# Side-chain changes in a nanobody modelled against a HEAT repeat domain-containing protein

Target, a HEAT repeat domain-containing protein or one domain of it: MNKTDSMAFLRAQQPLPDDDQLSQDLIDAYDVARRLFVADPDRAALSLFLRSFGTGDGWGVYPLVEDVFHACDRSDTVAAIREALEDPTLPDGSRYWVTQLAAAFPDSTLREGLARSLRSAHPDVREAAEMALEMLDRHATR

Starting binder, a nanobody (VHH): DVQLQESGGGLVQAGGSLRLSCAASGSIDSFPIVGWWRQAPGKEREFVARIARNGDIRLADSVKGRFTISIDSAENTLALQMNRLKPEDTAVYYCFAYYVGSYWGQGTQVTVSS

Structure prediction before any mutation:
Amino acid sequence: MNKTDSMAFLRAQQPLPDDDQLSQDLIDAYDVARRLFVADPDRAALSLFLRSFGTGDGWGVYPLVEDVFHACDRSDTVAAIREALEDPTLPDGSRYWVTQLAAAFPDSTLREGLARSLRSAHPDVREAAEMALEMLDRHATR
Amino acid sequence: DVQLQESGGGLVQAGGSLRLSCAASGSIDSFPIVGWWRQAPGKEREFVARIARNGDIRLADSVKGRFTISIDSAENTLALQMNRLKPEDTAVYYCFAYYVGSYWGQGTQVTVSS
């Protein structure tokens, strides 16, 4: 799958189905797209990945999406995470993983988006937001 | 930081069994995701099995019915019981954990001879 096909695939998965409705073929294609953008970074893909997470962990693949963000410039990564956290249309499953990503890229500009995650109806999202704010506070004191 | 160390790999004949173990530096019961990935020579690292925080277990289609993933809370270890091993299961097996980021072990070699 080339970059154009991978972008088209991601656009069709906003978000992916929940874990119990995934198929092996679907999650394998998602992981191919992930590996492609790790090897050939493109900031245009960041917004798509941030809105791709269904409910669950993508059979363990969603945590690995962090590598896509490490492969891009930090400023592009932080800007994309901020935009997603502050987007009122962000899918519910995606908010958990975007909040987890915020913990990996601490930056003071993420505080408003994390405050939105703290107000989530979902306990796991609130817990993730608390951890991300703790990581941000630790980063600020270094 | 979470440190992970695999053990239990080795050489086994087709049809045989192996049990892999992964020791963790933190409480393994607290990790949102723990699992196993593998990488055969010349191939990409591929998913094998994982346990989610809610206890949900997922195995790759290629290993369903042959592999079992479990946590031993008393030993603080993650295990992979591999039965009916095939030559195509030959790979380096990596322990994986997610806890505020992704962590990998260094891997353990499994070789299945025909």
């Amino acid at each position: 799958m080339n970059k154009t096909d991978s972008m088209a695939f991601l656009r069709a998965q906003q978000p992916l189905p929940d874990d119990d409705q995934l198929s092996q073929d679907l999650i394998d294609a998602y992981d191919v797209a992930r590996r492609l953008f790790v090897a050939d970074p493109d900031r245009a893909a960041l917004s798509l990945f941030l809105r791709s997470f269904g409910t669950g962990d993508g059979w363990g693949v969603y945590p690995l999406v962090e590598d896509v963000f490490h492969a891009c410039d930090r400023s592009d990564t932080v800007a994309a995470i901020r935009e997603a956290l502050e987007d009122p249309t962000l899918p519910d499953g995606s908010r958990y993983w975007v909040t987890q990503l915020a913990a990996a890229f601490p930056d003071s500009t993420l505080r408003e988006g994390l405050a939105r995650s703290l107000r989530s109806a979902h306990p796991d999202v609130r817990e993730a937001a608390e951890m991300a704010l703790e990581m941000l506070d630790r980063h600020a004191t270094r | 930081d979470v440190q992970l160390q695999e053990s239990g790999g080795g050489l086994v004949q087709a049809g045989g069994s192996l049990r892999l173990s992964c020791a963790a530096s933190g409480s393994i019961d607290s990790f949102p995701i723990v699992g196993w990935w593998r990488q055969a020579p010349g191939k990409e690292r591929e998913f094998v099995a994982r346990i989610a925080r809610n206890g949900d277990i997922r195995l790759a289609d290629s290993v369903k019915g042959r592999f079992t993933i479990s946590i031993d809370s008393a030993e603080n270890t993650l295990a992979l019981q591999m039965n009916r091993l095939k030559p195509e299961d030959t790979a380096v097996y990596y322990c994986f954990a997610y806890y505020v980021g992704s962590y990998w072990g260094q891997g353990t070699q499994v070789t299945v001879s025909s």

The site comprised helical surfaces of the target and a loop carrying Asp57 and Trp59. In the starting model, binder Ile33, Phe96, Tyr98 and Val100 lay across a largely nonpolar surface that included target Pro63, Leu64, Trp97 and Met131. Binder Arg50 and Arg53, both in CDR2, paired with acidic target residues. The framework also took part, with Trp37, Phe47 and Trp104 against nonpolar side chains, Glu44 paired with target Arg35, and Asp61 against target Gln24.

Residues are numbered sequentially along each chain, not by an antibody scheme. All structures and binding effects described here were predicted by computation, and none was measured experimentally. Each step altered the parent sequence, meaning the best design up to that point, and was compared with it.

Step 1. Ile33Phe enlarged a CDR1 residue that rested against target Asp57, Pro63 and Trp97. The variant was far inferior by the score. Phe33 retained Asp57 and Trp97 but lost Pro63, while binder Tyr99 gained contact with target Met131. The rigid ring probably fitted this space less well than the compact, branched isoleucine.

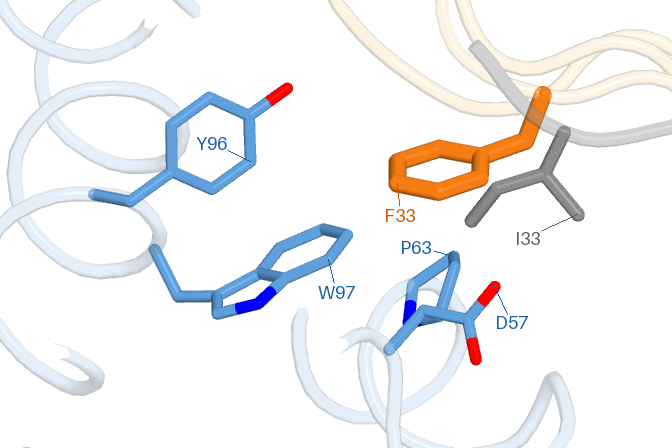
Ile33Phe beside target Asp57, Pro63, Tyr96 and Trp97, with the old side chain in gray, the new one in orange and target residues in blue. In every panel, a dashed line is a polar contact in that particular model; the text goes by what most predictions agree on, which may be fewer bonds.

Step 2. Ser102Leu replaced a small CDR3 residue that only grazed target Pro63 and Leu64. The change underperformed in silico. Leu102 settled against both residues, but binder Phe96 lost its contact with the same pair. The leucine thus appeared to displace an existing aromatic contact instead of extending the interface.

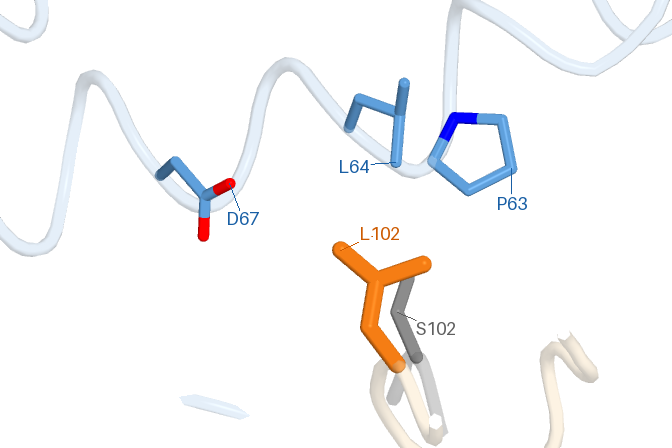
Ser102Leu with target Pro63, Leu64 and Asp67.

Step 3. Arg50Glu and Arg58Asn in CDR2 were combined with Tyr98Val in CDR3. Arg50 had formed salt bridges with target Asp19 and Asp57, and both arginines had leaned on target Trp59. Tyr98 had covered target Pro63, Trp97 and Gln100, with a hydrogen bond to the last. The variant was expected to be a much weaker binder. It could not be placed reliably on the target. Charge repulsion at position 50 and loss of the ring at position 98 were plausible causes, but the effects of the three changes could not be separated.

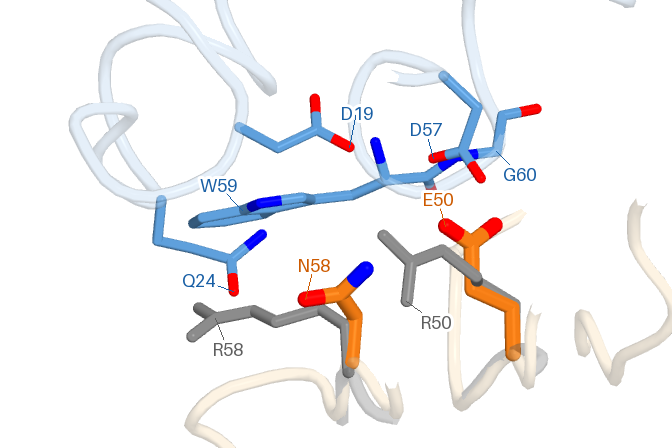
Arg50Glu and Arg58Asn laid onto the earlier design's pose, near target Asp19, Gln24, Asp57, Trp59 and Gly60.

Step 4. Arg58Phe put an aromatic ring where the arginine had lain against target Trp59. The modelled interface deteriorated sharply. Phe58 still met Trp59, and binder Val100 reached target Ala103. However, binder Arg50 left Trp59, and the hydrogen bonds from binder Asp61 to target Gln24 and from binder Tyr98 to target Gln100 disappeared. Accommodating the ring may have shifted the whole binder.

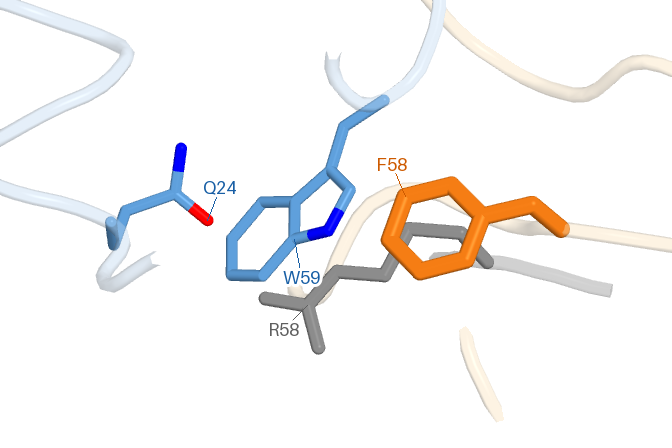
Arg58Phe with target Gln24 and Trp59.

Step 5. Arg53Trp replaced the CDR2 arginine that formed a salt bridge with target Glu127. This variant underperformed by a wide margin in silico. Trp53 lay against target Asp124, and binder Trp37 and Phe47 reached target Gly60. Meanwhile, binder Trp37 lost target Leu64, Arg50 lost target Trp59, and Asp61 lost its backbone hydrogen bond to target Gln24. A bulky neutral ring was probably a poor substitute for a positive charge beside two acids.

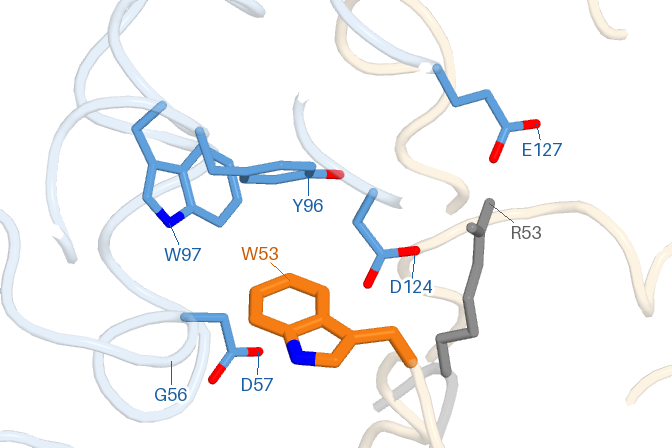
Arg53Trp among target Gly56, Asp57, Tyr96, Trp97, Asp124 and Glu127.

Step 6. Tyr99Asp introduced an acid at a CDR3 position in marginal contact with target Met131. The result was inferior to the parent sequence by the score. Asp99 made no persistent target contact, binder Tyr98 lost its hydrogen bond to target Gln100, and binder Arg50 moved off target Trp59. The short, charged side chain may have unsettled the neighbouring part of CDR3.

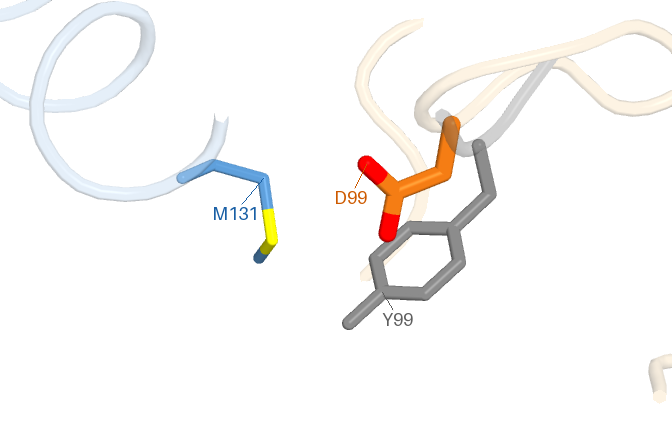
Tyr99Asp and target Met131.

Step 7. Tyr99Phe removed only the hydroxyl from the same tyrosine at the edge of target Met131. The variant was about level with the parent sequence in silico and was not retained. Phe99 had no lasting target contact, and binder Arg50 again lost target Trp59. Together with step 6, this suggested that the hydroxyl was dispensable and that a ring suited the loop better than an acid.

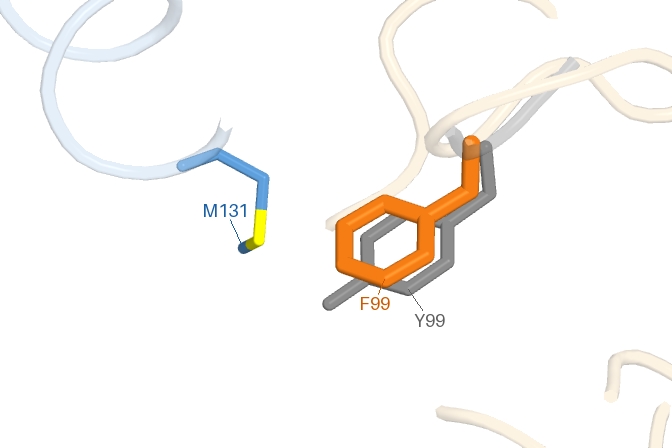
Tyr99Phe and target Met131.

Step 8. Tyr98Arg exchanged the CDR3 ring that spanned target Pro63, Trp97 and Gln100 for a flexible, positively charged side chain. The design was expected to be a weaker binder. Arg98 kept the hydrogen bond to Gln100 and formed a salt bridge with target Glu66, but the ring's packing was gone, as was the contact of binder Arg50 with target Trp59. The new charge pair apparently did not compensate for uncovering the proline and tryptophan.

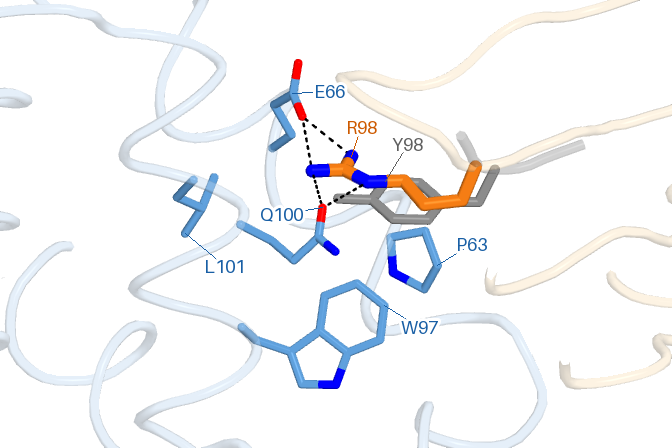
Tyr98Arg with target Pro63, Glu66, Trp97, Gln100 and Leu101.

Step 9. Arg58Ile put a branched aliphatic residue in place of the CDR2 arginine adjoining target Trp59. The modelled interface improved, and the variant became the parent sequence. Ile58 maintained the Trp59 contact and binder Trp37 gained target Gly60, although binder Arg50 no longer lay on Trp59. Isoleucine may have been easier to accommodate than arginine or the phenylalanine of step 4. Loss of the positive charge could not be the whole explanation, since phenylalanine had removed it too.

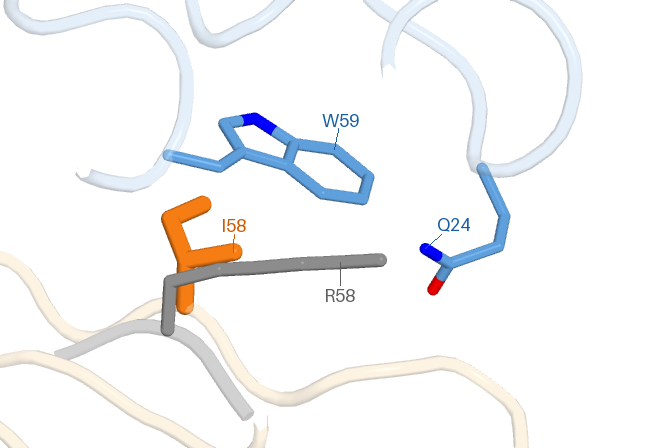
Arg58Ile with target Gln24 and Trp59.

Step 10. Arg50Gln neutralised the CDR2 residue that bridged target Asp19 and Asp57. The variant was far inferior by the score, and modelling gave no dependable bound arrangement. Glutamine can form hydrogen bonds but is shorter and uncharged, so the result pointed to these salt bridges as an anchor of the complex. It was also consistent with step 3.

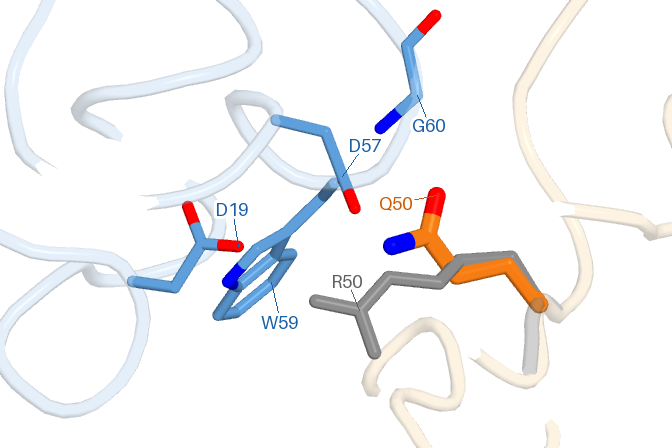
Arg50Gln laid onto the earlier design's pose, near target Asp19, Asp57, Trp59 and Gly60.

Step 11. Ala52Val added bulk to a CDR2 residue that lightly brushed target Asp57. It underperformed heavily in silico. Val52 likewise only brushed Asp57, so the contacts did not explain the result. One possibility was that the branched side chain strained the loop between binder Arg50 and Arg53.

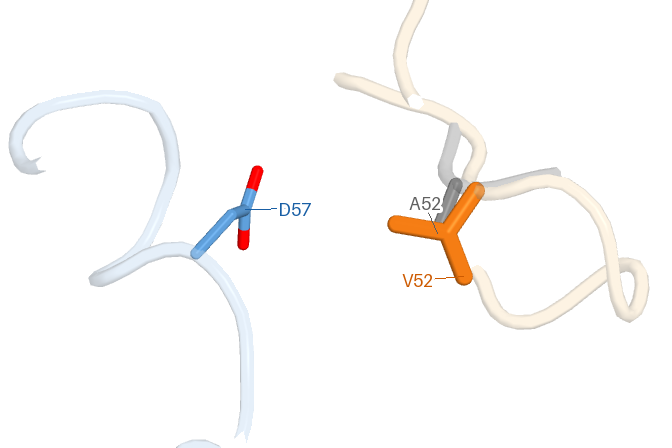
Ala52Val and target Asp57.

Step 12. Arg53Ile substituted an aliphatic side chain for the arginine paired with target Glu127. A much weaker binder was predicted. Ile53 found no stable partner, and binder Asp61 no longer rested against target Gln24. As with tryptophan in step 5, the likely cause was the removal of a long, positive side chain from an acidic region.

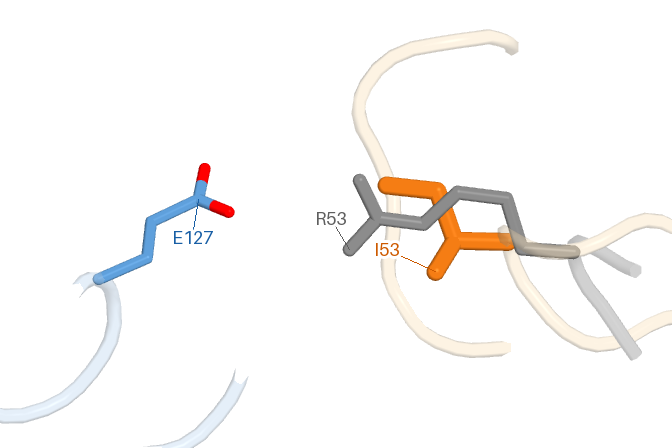
Arg53Ile and target Glu127.

Step 13. Ala52Gly and Asn54His in CDR2 were made together with Val100Leu in CDR3. Ala52 had grazed target Asp57, Asn54 had lacked a consistent contact, and Val100 had lain against target Met131. The combination outperformed the parent sequence in silico, and all three changes were carried forward. Gly52 remained at the edge of Asp57, His54 hydrogen-bonded to target Asp124, and Leu100 stayed on Met131. Binder Arg53 moved its salt bridge from target Glu127 to Asp124 and came to lie on target Tyr96. Glycine may have let the loop rearrange, histidine may have steadied it, and leucine may have fitted the methionine better, but no single change could be credited.

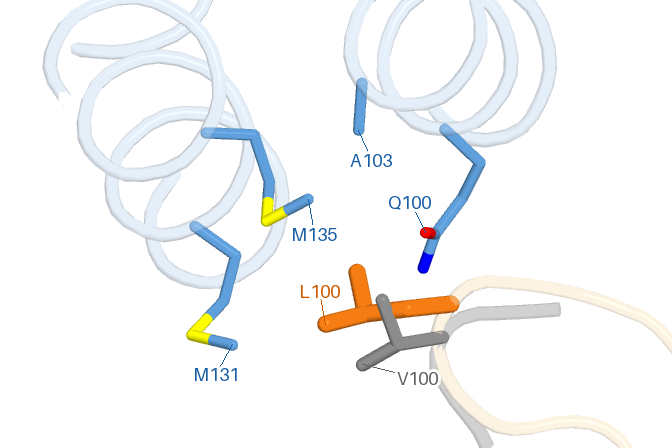
Val100Leu with target Gln100, Ala103, Met131 and Met135.

Step 14. Ile58Glu placed an acid at the CDR2 position in contact with target Trp59. The variant was superior by the score and became the parent sequence. Glu58 still lay against Trp59 and made no new target contact, which left the gain unexplained. Its methylene groups may have preserved the packing while its carboxylate complemented nearby binder Arg50.

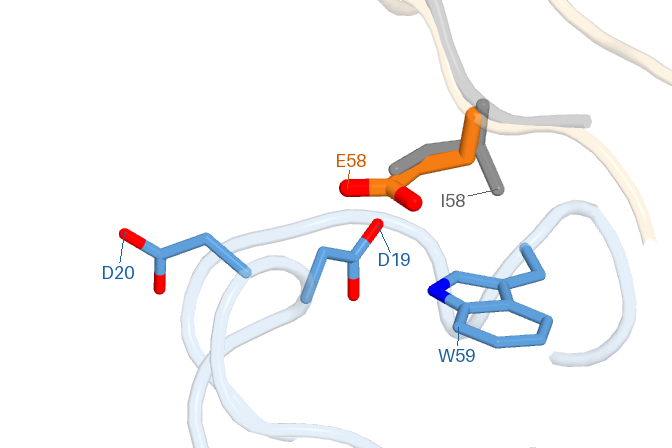
Ile58Glu with target Asp19, Asp20 and Trp59.

Step 15. Ile33Lys introduced a positive charge at the CDR1 position that met target Asp57, Pro63 and Trp97. The modelled interface deteriorated severely, and the parent sequence was kept. No reliable placement of the binder emerged. Although Asp57 offered a possible partner, burying a charge against proline and tryptophan was probably too costly. Together with step 1, this suggested that both shape and nonpolar character mattered here.

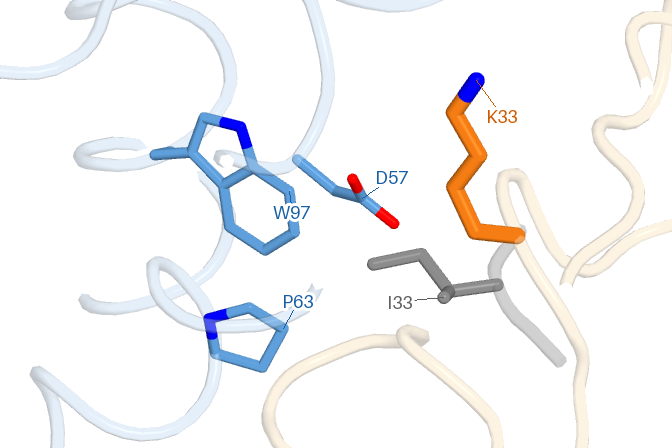
Ile33Lys with target Asp57, Pro63 and Trp97.

The best design overall was the one obtained in step 14: DVQLQESGGGLVQAGGSLRLSCAASGSIDSFPIVGWWRQAPGKEREFVARIGRHGDIELADSVKGRFTISIDSAENTLALQMNRLKPEDTAVYYCFAYYLGSYWGQGTQVTVSS

It differed from the start by Ala52Gly, Asn54His, Arg58Glu and Val100Leu, and was far superior to it by the score. In its confidently predicted complex, binder Arg50 again lay on target Trp59, and binder Arg53 also hydrogen-bonded to the backbone of target Thr55 and Gly56. Binder Asp56 sat close to target Asp19, a possible source of repulsion that no step examined.

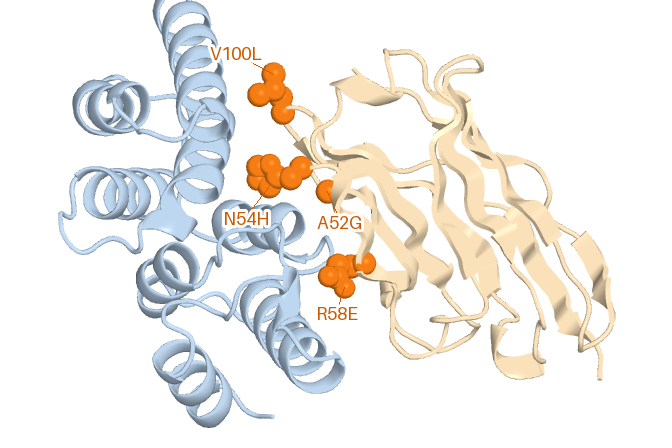
The whole final complex, with the target in pale blue, the binder in pale orange and the side chains that differ from the start as orange spheres.

Overall, the predictions favored a binder that met the target's acidic residues with arginines and its nonpolar surface with closely fitting side chains. The main charged positions were binder Arg50, facing target Asp19 and Asp57, and binder Arg53, facing target Asp124 or Glu127. Target Pro63 and Trp97 were best served by a compact aliphatic residue at binder position 33 and a tyrosine at position 98, which also hydrogen-bonded to target Gln100. Binder Trp37, Glu44, Phe47, Asp61 and Phe96 supplied further contacts but were never varied.

Around this core, the models favored glutamate at binder position 58, followed by isoleucine, along with Gly52, His54 and Leu100 as a set. They accepted tyrosine or phenylalanine at position 99. They disfavored replacing Arg50 or Arg53, placing phenylalanine at 33 or 58, and adding bulk with valine at 52 or leucine at 102. The charged residues tried at 33, 98 and 99 were also disfavored, even where a new salt bridge formed.